User: The target is a Stp1/IreP family PP2C-type Ser/Thr phosphatase from a Clostridiaceae bacterium.

Target sequence: MKDLNMLKKFKVAALSDIGLIREGNEDNYGFVTFEADYPFVCIIADGMGGHLNGELASKIAVEYCQTRLSKDLPSENEPQQIKDLLNDVIQKANIKVYLTSLETPKNKGMGTTLTIAIFYQSSVYIGHIGDSRCYLLRDRYLDCLTIDHTVVHEMIEAGTITEAETYTHPQRHVLTQALGSSGYLRPDIVHMDLQKQDRYLLCSDGLHGYVGENEIENTLAQYNEPENICEILIDKANKEGGKDNITTIVVLYE

Starting minibinder: MDDLDVGDKEARRRLVRRFMDAFKDDPVLRPYLEAMRRVADDGSAEEFAEALQAFIKAAHRVL

A model of the two together, with the target as the first chain:
């Protein structure tokens, strides 16, 4: 299942921690691997909905993505086909979560974020809904490749608050998009070049809501084992109180 | 996130349209989509709920 050691050009690790306060872990993650180094897929989902219903939502989303992407990724690195596939997978994952929520009153209101990174030859494709994040460290600069689908992000765009004010804002956790909705989603889909020595981090808001970007940048730059990076980042989040579930996927491209 | 009110005809129609857009070319789901469409306009809340449950069961087989 985790054949990550067979990847020759990537060093990969993932770690998910319940944190210090929550009674369950509603984050999920997964991978899709093929016989070669490409394609290689990372998936992270941060579930929500109360009474641990978010755990079911994030599990459904990750498993659906794994099923679809293991079967439907094109045999060639075709950018438009891959971007169209990402959109279809995200739209269908949303429907699957929503239909499951309708089957049982216990599951009412369940939802999840979803962030997918596909490494394919010299390309990276990202599909994104919610406020999990994908960071890139390139040439010692940390760049966030995703945009949070949150009320506070809309407030930043409108100029009514600053980035610093988001950390304490009463609506800092309110999403404007998530899987499990009866409506259409508008996924962010990114296509960019993969470069030698790139380092990627996918993470849930249990990390980036509490550990500053300077600390994330320094940790990604300083360590060369992805397992150590995951452990250090989770420890930093827990030292800030461990208030949420914390999930990290680290991908080092060599 | 959103609760579905099966007695609200506009909510039924929005949901059916959403599922038709997603699955219109799926031969397994087409009969279930047509059944939901018929009862969305003319059916009772109970009839729509039954058609919806049949669709959900079928959709899980293809999703």
């Amino acid at each position: 299942m985790k054949d990550l050691n067979m990847l020759k050009k990537f060093k990969v690790a993932a770690l998910s921690d319940i944190g210090l306060i929550r009674e369950g872990n509603e984050d999920n993650y997964g991978f899709v691997t093929f016989e070669a180094d490409y394609p290689f897929v990372c998936i992270i989902a941060d579930g929500m909905g109360g009474h641990l219903n978010g755990e079911l939502a994030s599990k459904i989303a990750v498993e659906y993505c794994q099923t679809r992407l293991s079967k439907d990724l094109p045999s060639e690195n075709e950018p438009q086909q891959i971007k169209d596939l990402l959109n279809d997978v995200i739209q269908k994952a949303n429907i699957k979560v929503y239909l499951t929520s309708l089957e049982t009153p216990k599951n009412k209101g369940m939802g999840t974020t979803l962030t997918i990174a596909i490494f394919y030859q010299s390309s990276v494709y990202i599909g994104h809904i919610g406020d999990s994040r994908c960071y890139l460290l390139r040439d010692r600069y940390l760049d966030c490749l995703t945009i949070d689908h949150t009320v506070v992000h809309e407030m930043i765009e409108a100029g009514t608050i600053t980035e610093a004010e988001t950390y304490t804002h009463p609506q800092r956790h309110v999403l404007t998009q998530a899987l499990g909705s009866s409506g259409y989603l508008r996924p962010d889909i990114v296509h960019m070049d993969l470069q030698k020595q790139d380092r990627y981090l996918l993470c849930s808001d249990g990390l980036h809501g509490y550990v500053g970007e300077n600390e994330i940048e320094n940790t990604l730059a300083q360590y060369n084992e992805p397992e150590n990076i995951c452990e250090i980042l989770i420890d930093k989040a827990n030292k800030e109180g461990g208030k949420d579930n914390i999930t990290t996927i680290v991908v080092l491209y060599e | 996130m959103d609760d579905l009110d099966v007695g609200d005809k506009e909510a039924r129609r929005r949901l059916v349209r959403r599922f038709m857009d997603a699955f219109k070319d799926d031969p397994v789901l087409r009969p279930y989509l047509e059944a939901m469409r018929r009862v969305a306009d003319d059916g009772s809340a109970e009839e729509f709920a039954e058609a919806l449950q049949a669709f959900i069961k079928a959709a899980h087989r293809v999703l």

Expert: Each binding outcome here is calculated from a predicted structure, so neither is a measurement.

User: The first round is L4F, in the binder's opening loop, where L4 rests against the target's L102. How does it fare?

Expert: It ranks about level with the starting design, which remains the parent. F4 only grazes the target's Y98 and L102, so the larger ring probably buries little extra surface.

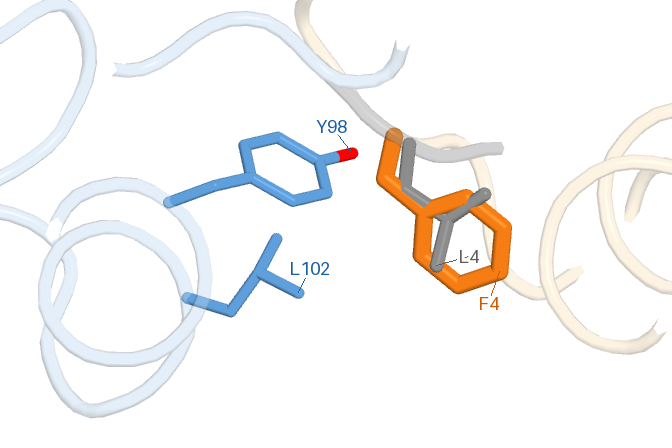
L4F beside target Y98 and L102, with the old side chain gray, the new one orange and target residues blue. The close-ups each come from a single predicted structure, whose polar contacts are dashed; a bond that most other predictions lack is treated as absent in the text.

User: What about F23W? In the binder's first helix, F23 lies against the target's K92 and I95.

Expert: The calculation disfavors it, and the parent stays. The complex has no reliable predicted arrangement, so there are no new contacts to explain the result.

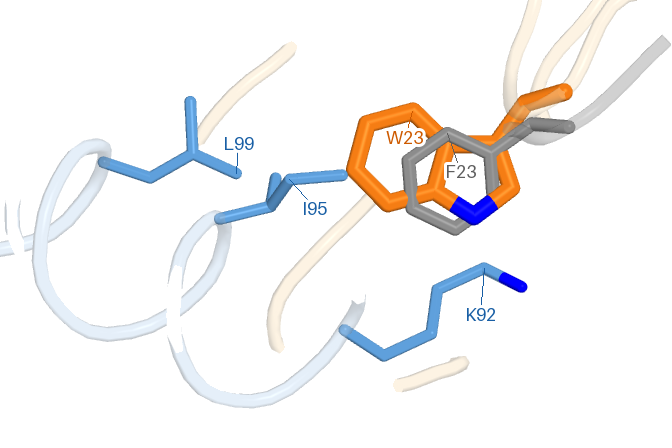
F23W with target residues K92, I95 and L99.

User: Next is L63V. The binder's C-terminal L63 touches target Y64, K92 and K96, and its backbone hydrogen-bonds to K96.

Expert: This ranks lower and is dropped. The binder's placement is too uncertain to read contacts from, so a loss of reach with the shorter valine is only a guess.

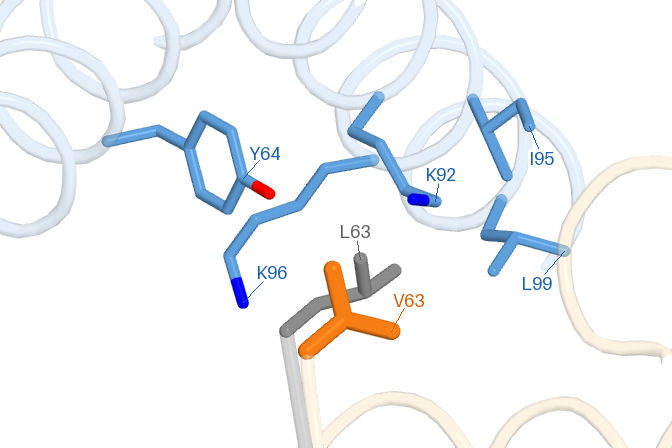
L63V among target Y64, K92, I95, K96 and L99.

User: And R18W, in the first helix? R18 contacts target I95, G183 and Y184, with a hydrogen bond to the G183 backbone.

Expert: It is predicted to strengthen binding greatly, and this design becomes the parent. W18 lies against target I95, Y98, S182 and G183. Its broad ring spans hydrophobic helix residues and the neighboring loop, probably burying enough surface to outweigh the lost hydrogen bond.

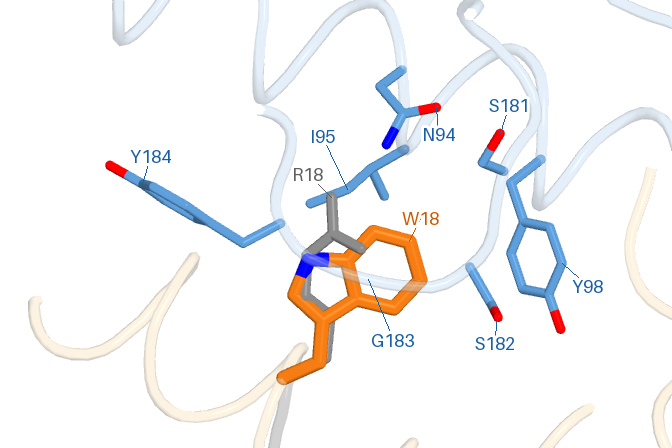
R18W with target I95, Y98 and the loop from S181 to Y184.

User: What happens with W18T, which replaces that ring against target I95, Y98, S182 and G183?

Expert: The design ranks far lower, so W18 stays. T18 touches target S182 and G183 and hydrogen-bonds to the S182 backbone, but no longer reaches I95 or Y98. Although the binder's F19 picks up I95, threonine seems too small to cover this patch.

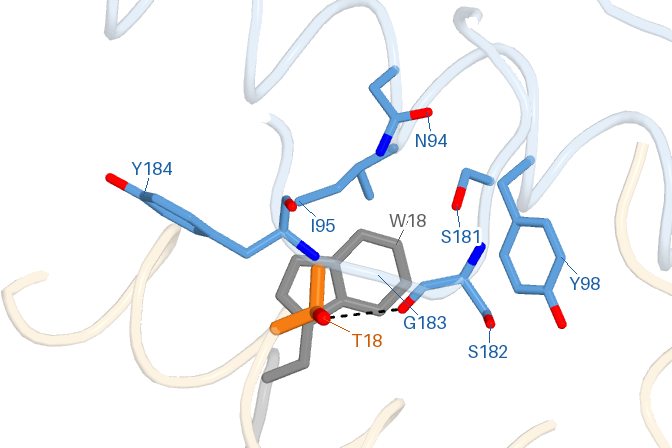
W18T near target I95, Y98, S182 and G183.

User: The next round is L52Y, in the binder's third helix. L52 only brushes the target's L102.

Expert: Weaker binding is predicted, and the mutation is not kept. Y52 merely skims target Y98 and L102. Binder L15 and F19 lose contact with Y98, and binder D2 loses its hydrogen bond to target S182. In exchange, binder L4, F19 and H60 meet target S182, I95 and L99, respectively. The bulkier tyrosine may unsettle the packing around Y98 while adding little itself.

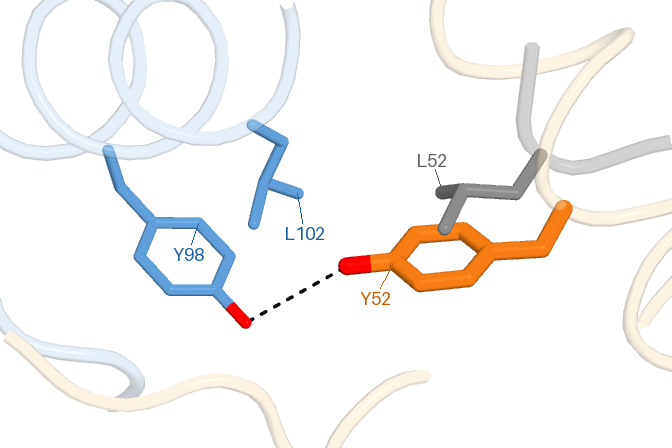
L52Y alongside target Y98 and L102.

User: How does L63V do on the parent carrying W18? L63 still touches target Y64, K92 and K96.

Expert: It is strongly disfavored by the calculation. V63 keeps Y64, K96 and the backbone hydrogen bond but loses K92, while binder I56 comes away from target L99. Valine is shorter and branches nearer the backbone, so it probably fills this site less well.

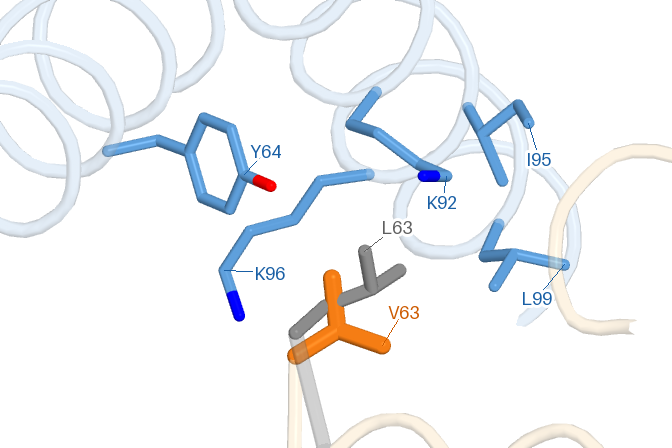
L63V with target Y64, K92, K96 and their neighbors.

User: What about W18D, putting aspartate where the ring meets target I95, Y98, S182 and G183?

Expert: Predicted binding weakens sharply. D18 touches only target S182, with a hydrogen bond. Binder H60 gains a hydrogen bond to target K96, while binder L63 stops packing against target Y64 and moves its backbone bond there from K96. As with threonine, a polar contact seems a poor substitute for covering I95 and Y98, and a charge may be costly beside them.

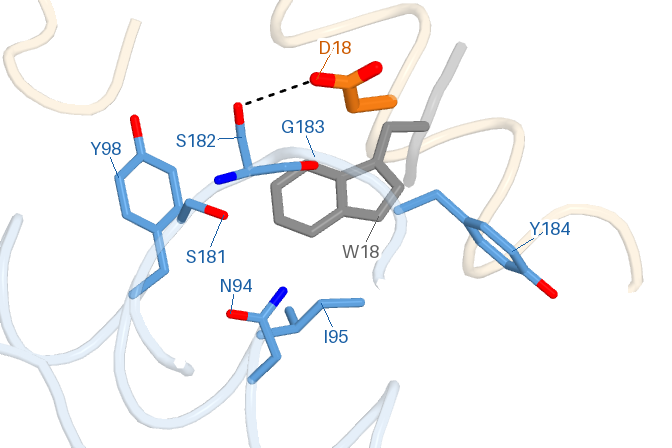
W18D facing target I95, Y98, S182 and G183.

User: Next comes I56L, in the third helix. I56 sits against target L99, L102 and E103.

Expert: That ranks far below the parent. L56 retains only L99. The two side chains are equal in size and similarly hydrophobic, so isoleucine's branching is probably what lets it fit this stretch of target helix.

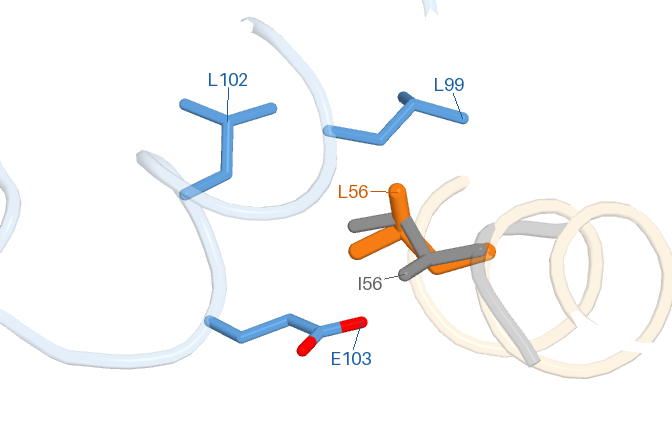
I56L with target L99, L102 and E103.

User: And G7D? G7 lies in the binder's opening loop and has no consistent contact with the target.

Expert: The ranking is essentially unchanged, and the parent keeps G7. D7 makes no lasting contact either, which may be why the added charge matters so little.

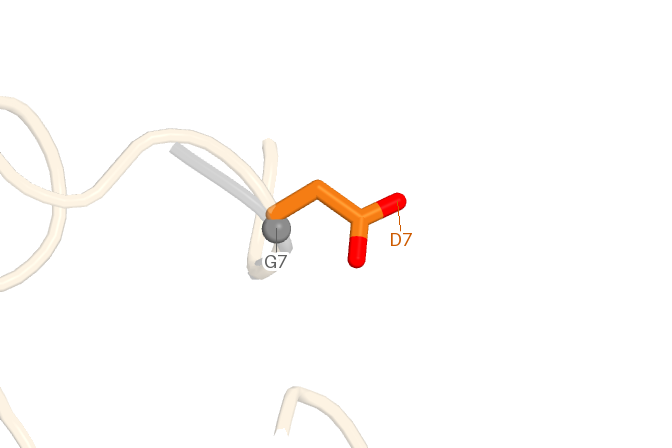
G7D, with no target residue near enough to draw.

User: In the same loop, D3 touches the target's K108 and forms a salt bridge with it. What does D3P do?

Expert: The calculation has no clear preference, so D3 stays. P3 rests on target P105 instead, and both the salt bridge and the hydrogen bond from binder D2 to target S182 disappear. These polar links may contribute little, or the new proline contact may offset their loss.

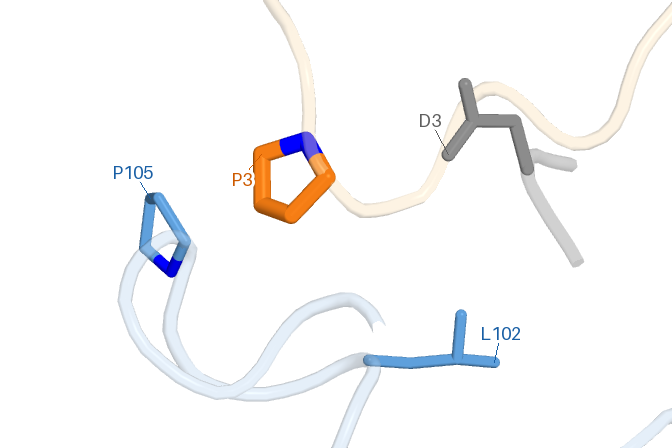
D3P near target L102 and P105, with the old binder laid onto the new pose.

User: What about L63W, at the terminal leucine that meets target Y64, K92 and K96?

Expert: It is predicted to weaken binding substantially. W63 lies against target I95, K96 and L99, giving up Y64, K92 and the backbone hydrogen bond. The large ring apparently cannot settle where leucine does.

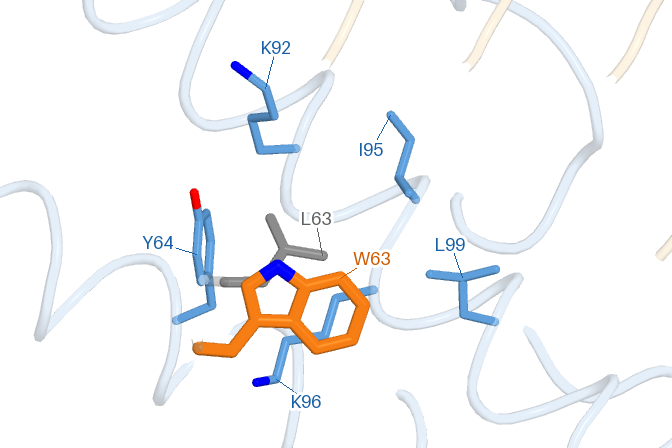
L63W amid target Y64, K92, I95, K96 and L99.

User: The next mutation is F23Q, where the binder's phenyl ring contacts target K92 and I95.

Expert: This one ranks much lower. Q23 keeps K92 but loses I95, and binder I56 parts from target L99. A polar amide is probably a poor replacement for a ring against the hydrophobic I95.

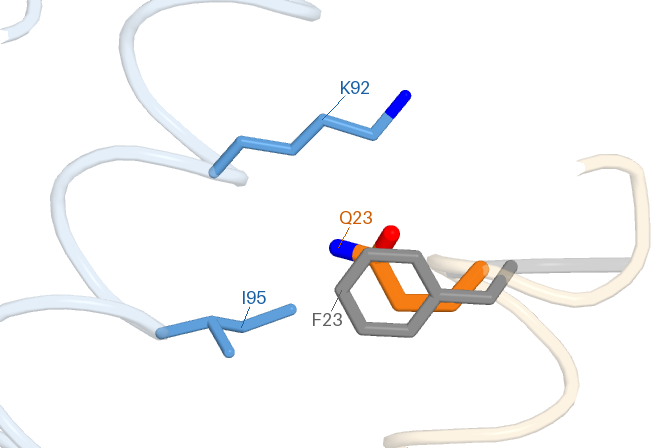
F23Q next to target K92 and I95.

User: How about L63F? The parent's leucine has its contacts with target Y64, K92 and K96.

Expert: It is disfavored by the calculation. F63 keeps those contacts and the backbone hydrogen bond and adds target I95 and L99, while binder M1 reaches target G180. However, binder I56 loses L99. The ring may compete with I56 for that surface, so a wider reach need not mean a better fit.

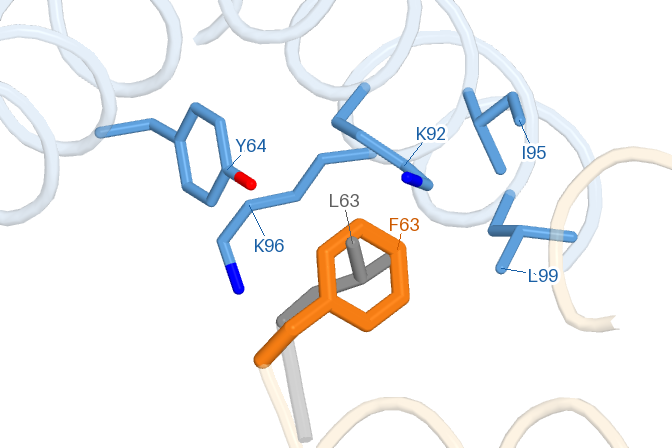
L63F with target Y64, K92, I95, K96 and L99.

User: And F23W on the current parent, where F23 still lies against target K92 and I95?

Expert: The design ranks lower. W23 touches the same residues, but binder L63 loses its backbone hydrogen bond to target K96. The extra bulk may nudge the binder's nearby C terminus out of position.

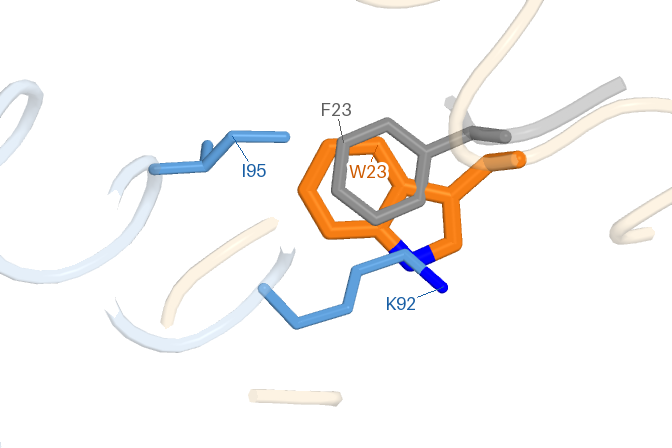
F23W beside target K92 and I95.

User: Next is A22G, in the first helix. The backbone of A22 hydrogen-bonds to the target's K92.

Expert: Much weaker binding is predicted. G22 keeps that bond, binder M1 meets target G180, and binder W18 gains a hydrogen bond to the target's G183 backbone, but binder I56 loses target L99. These shifts do not clearly explain so large a drop. Glycine's flexibility may destabilize the helix that carries W18 and F23.

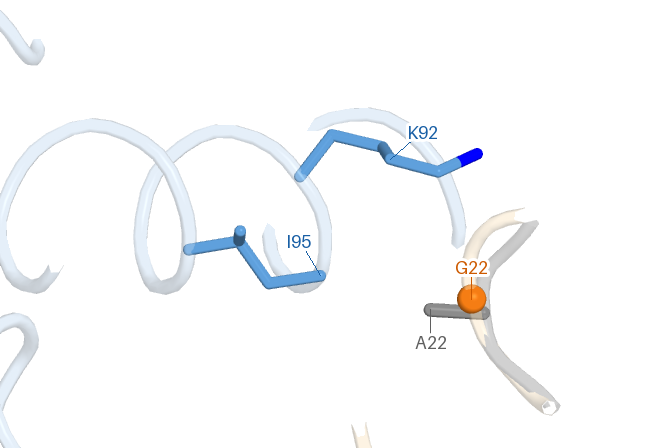
A22G near target K92 and I95.

User: What does L63Y do to a position that touches target Y64, K92 and K96?

Expert: The calculation heavily disfavors it. Y63 keeps Y64 and K92 but loses both the packing and the backbone bond with K96, and binder I56 again leaves target L99. With valine and the aromatics all ranking lower, the site seems to suit leucine's size and shape.

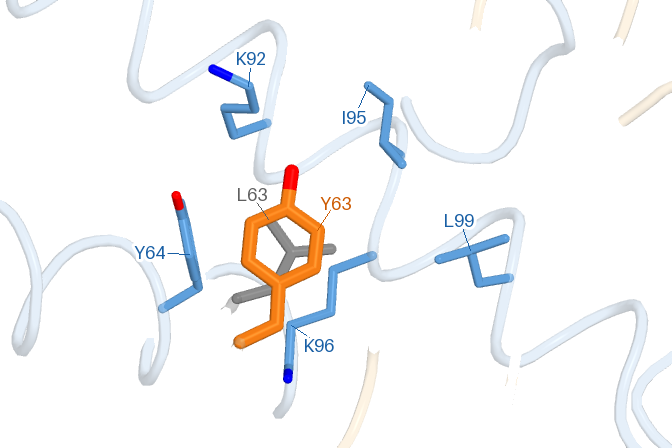
L63Y among target Y64, K92, K96 and L99.

User: And V28S, in the binder's second helix? V28 makes no persistent contact with the target.

Expert: It ranks higher and becomes the parent. S28 has no stable target contact either, and the only gain is binder M1 touching target G111. The contacts do not really explain the improvement, though serine may suit a solvent-facing site or subtly shift the helices.

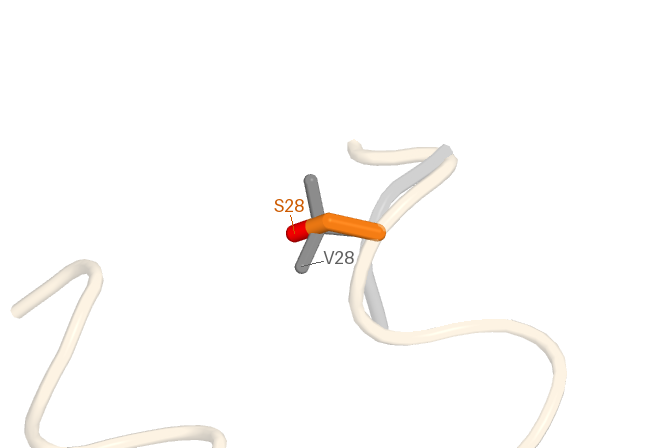
V28S, with no target residue close enough to be shown.

User: Which design is best overall?

Expert: The one carrying R18W and V28S, which ranks far above the start.

Final sequence: MDDLDVGDKEARRRLVRWFMDAFKDDPSLRPYLEAMRRVADDGSAEEFAEALQAFIKAAHRVL

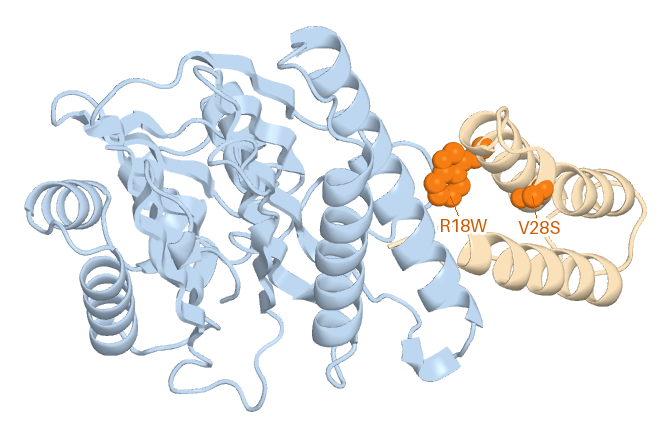
The whole final complex, with the target pale blue, the binder pale orange and the side chains changed by R18W and V28S as orange spheres.

User: What does this target want from a binder?

Expert: The predictions favor closely fitted hydrophobic side chains along the target helix from K92 to E103 and over the loop from S182 to Y184. In the confidently modelled final interface, binder W18 bridges the two, covering target I95 and Y98 as well as the loop. Arginine, threonine and aspartate all rank far lower there.

Elsewhere the calculation prefers binder F23 against target K92 and I95, binder I56 against target L99, L102 and E103, and binder L63 against target Y64, K92 and K96. It also favors alanine over glycine at binder position 22, and serine over valine at 28. Binder L15, F19 and F55 add packing around target Y98 and L99, while binder D21 and H60 hydrogen-bond to target Y184 and E103, respectively, though no round tests these positions.

The mutations at binder positions 3, 4 and 7 make little predicted difference. The changes to avoid, by these predictions, are short polar residues at 18, glutamine or tryptophan at 23, tyrosine at 52, and valine or aromatics at 63. Even leucine at 56 is strongly disfavored, which suggests that shape matters here along with hydrophobicity.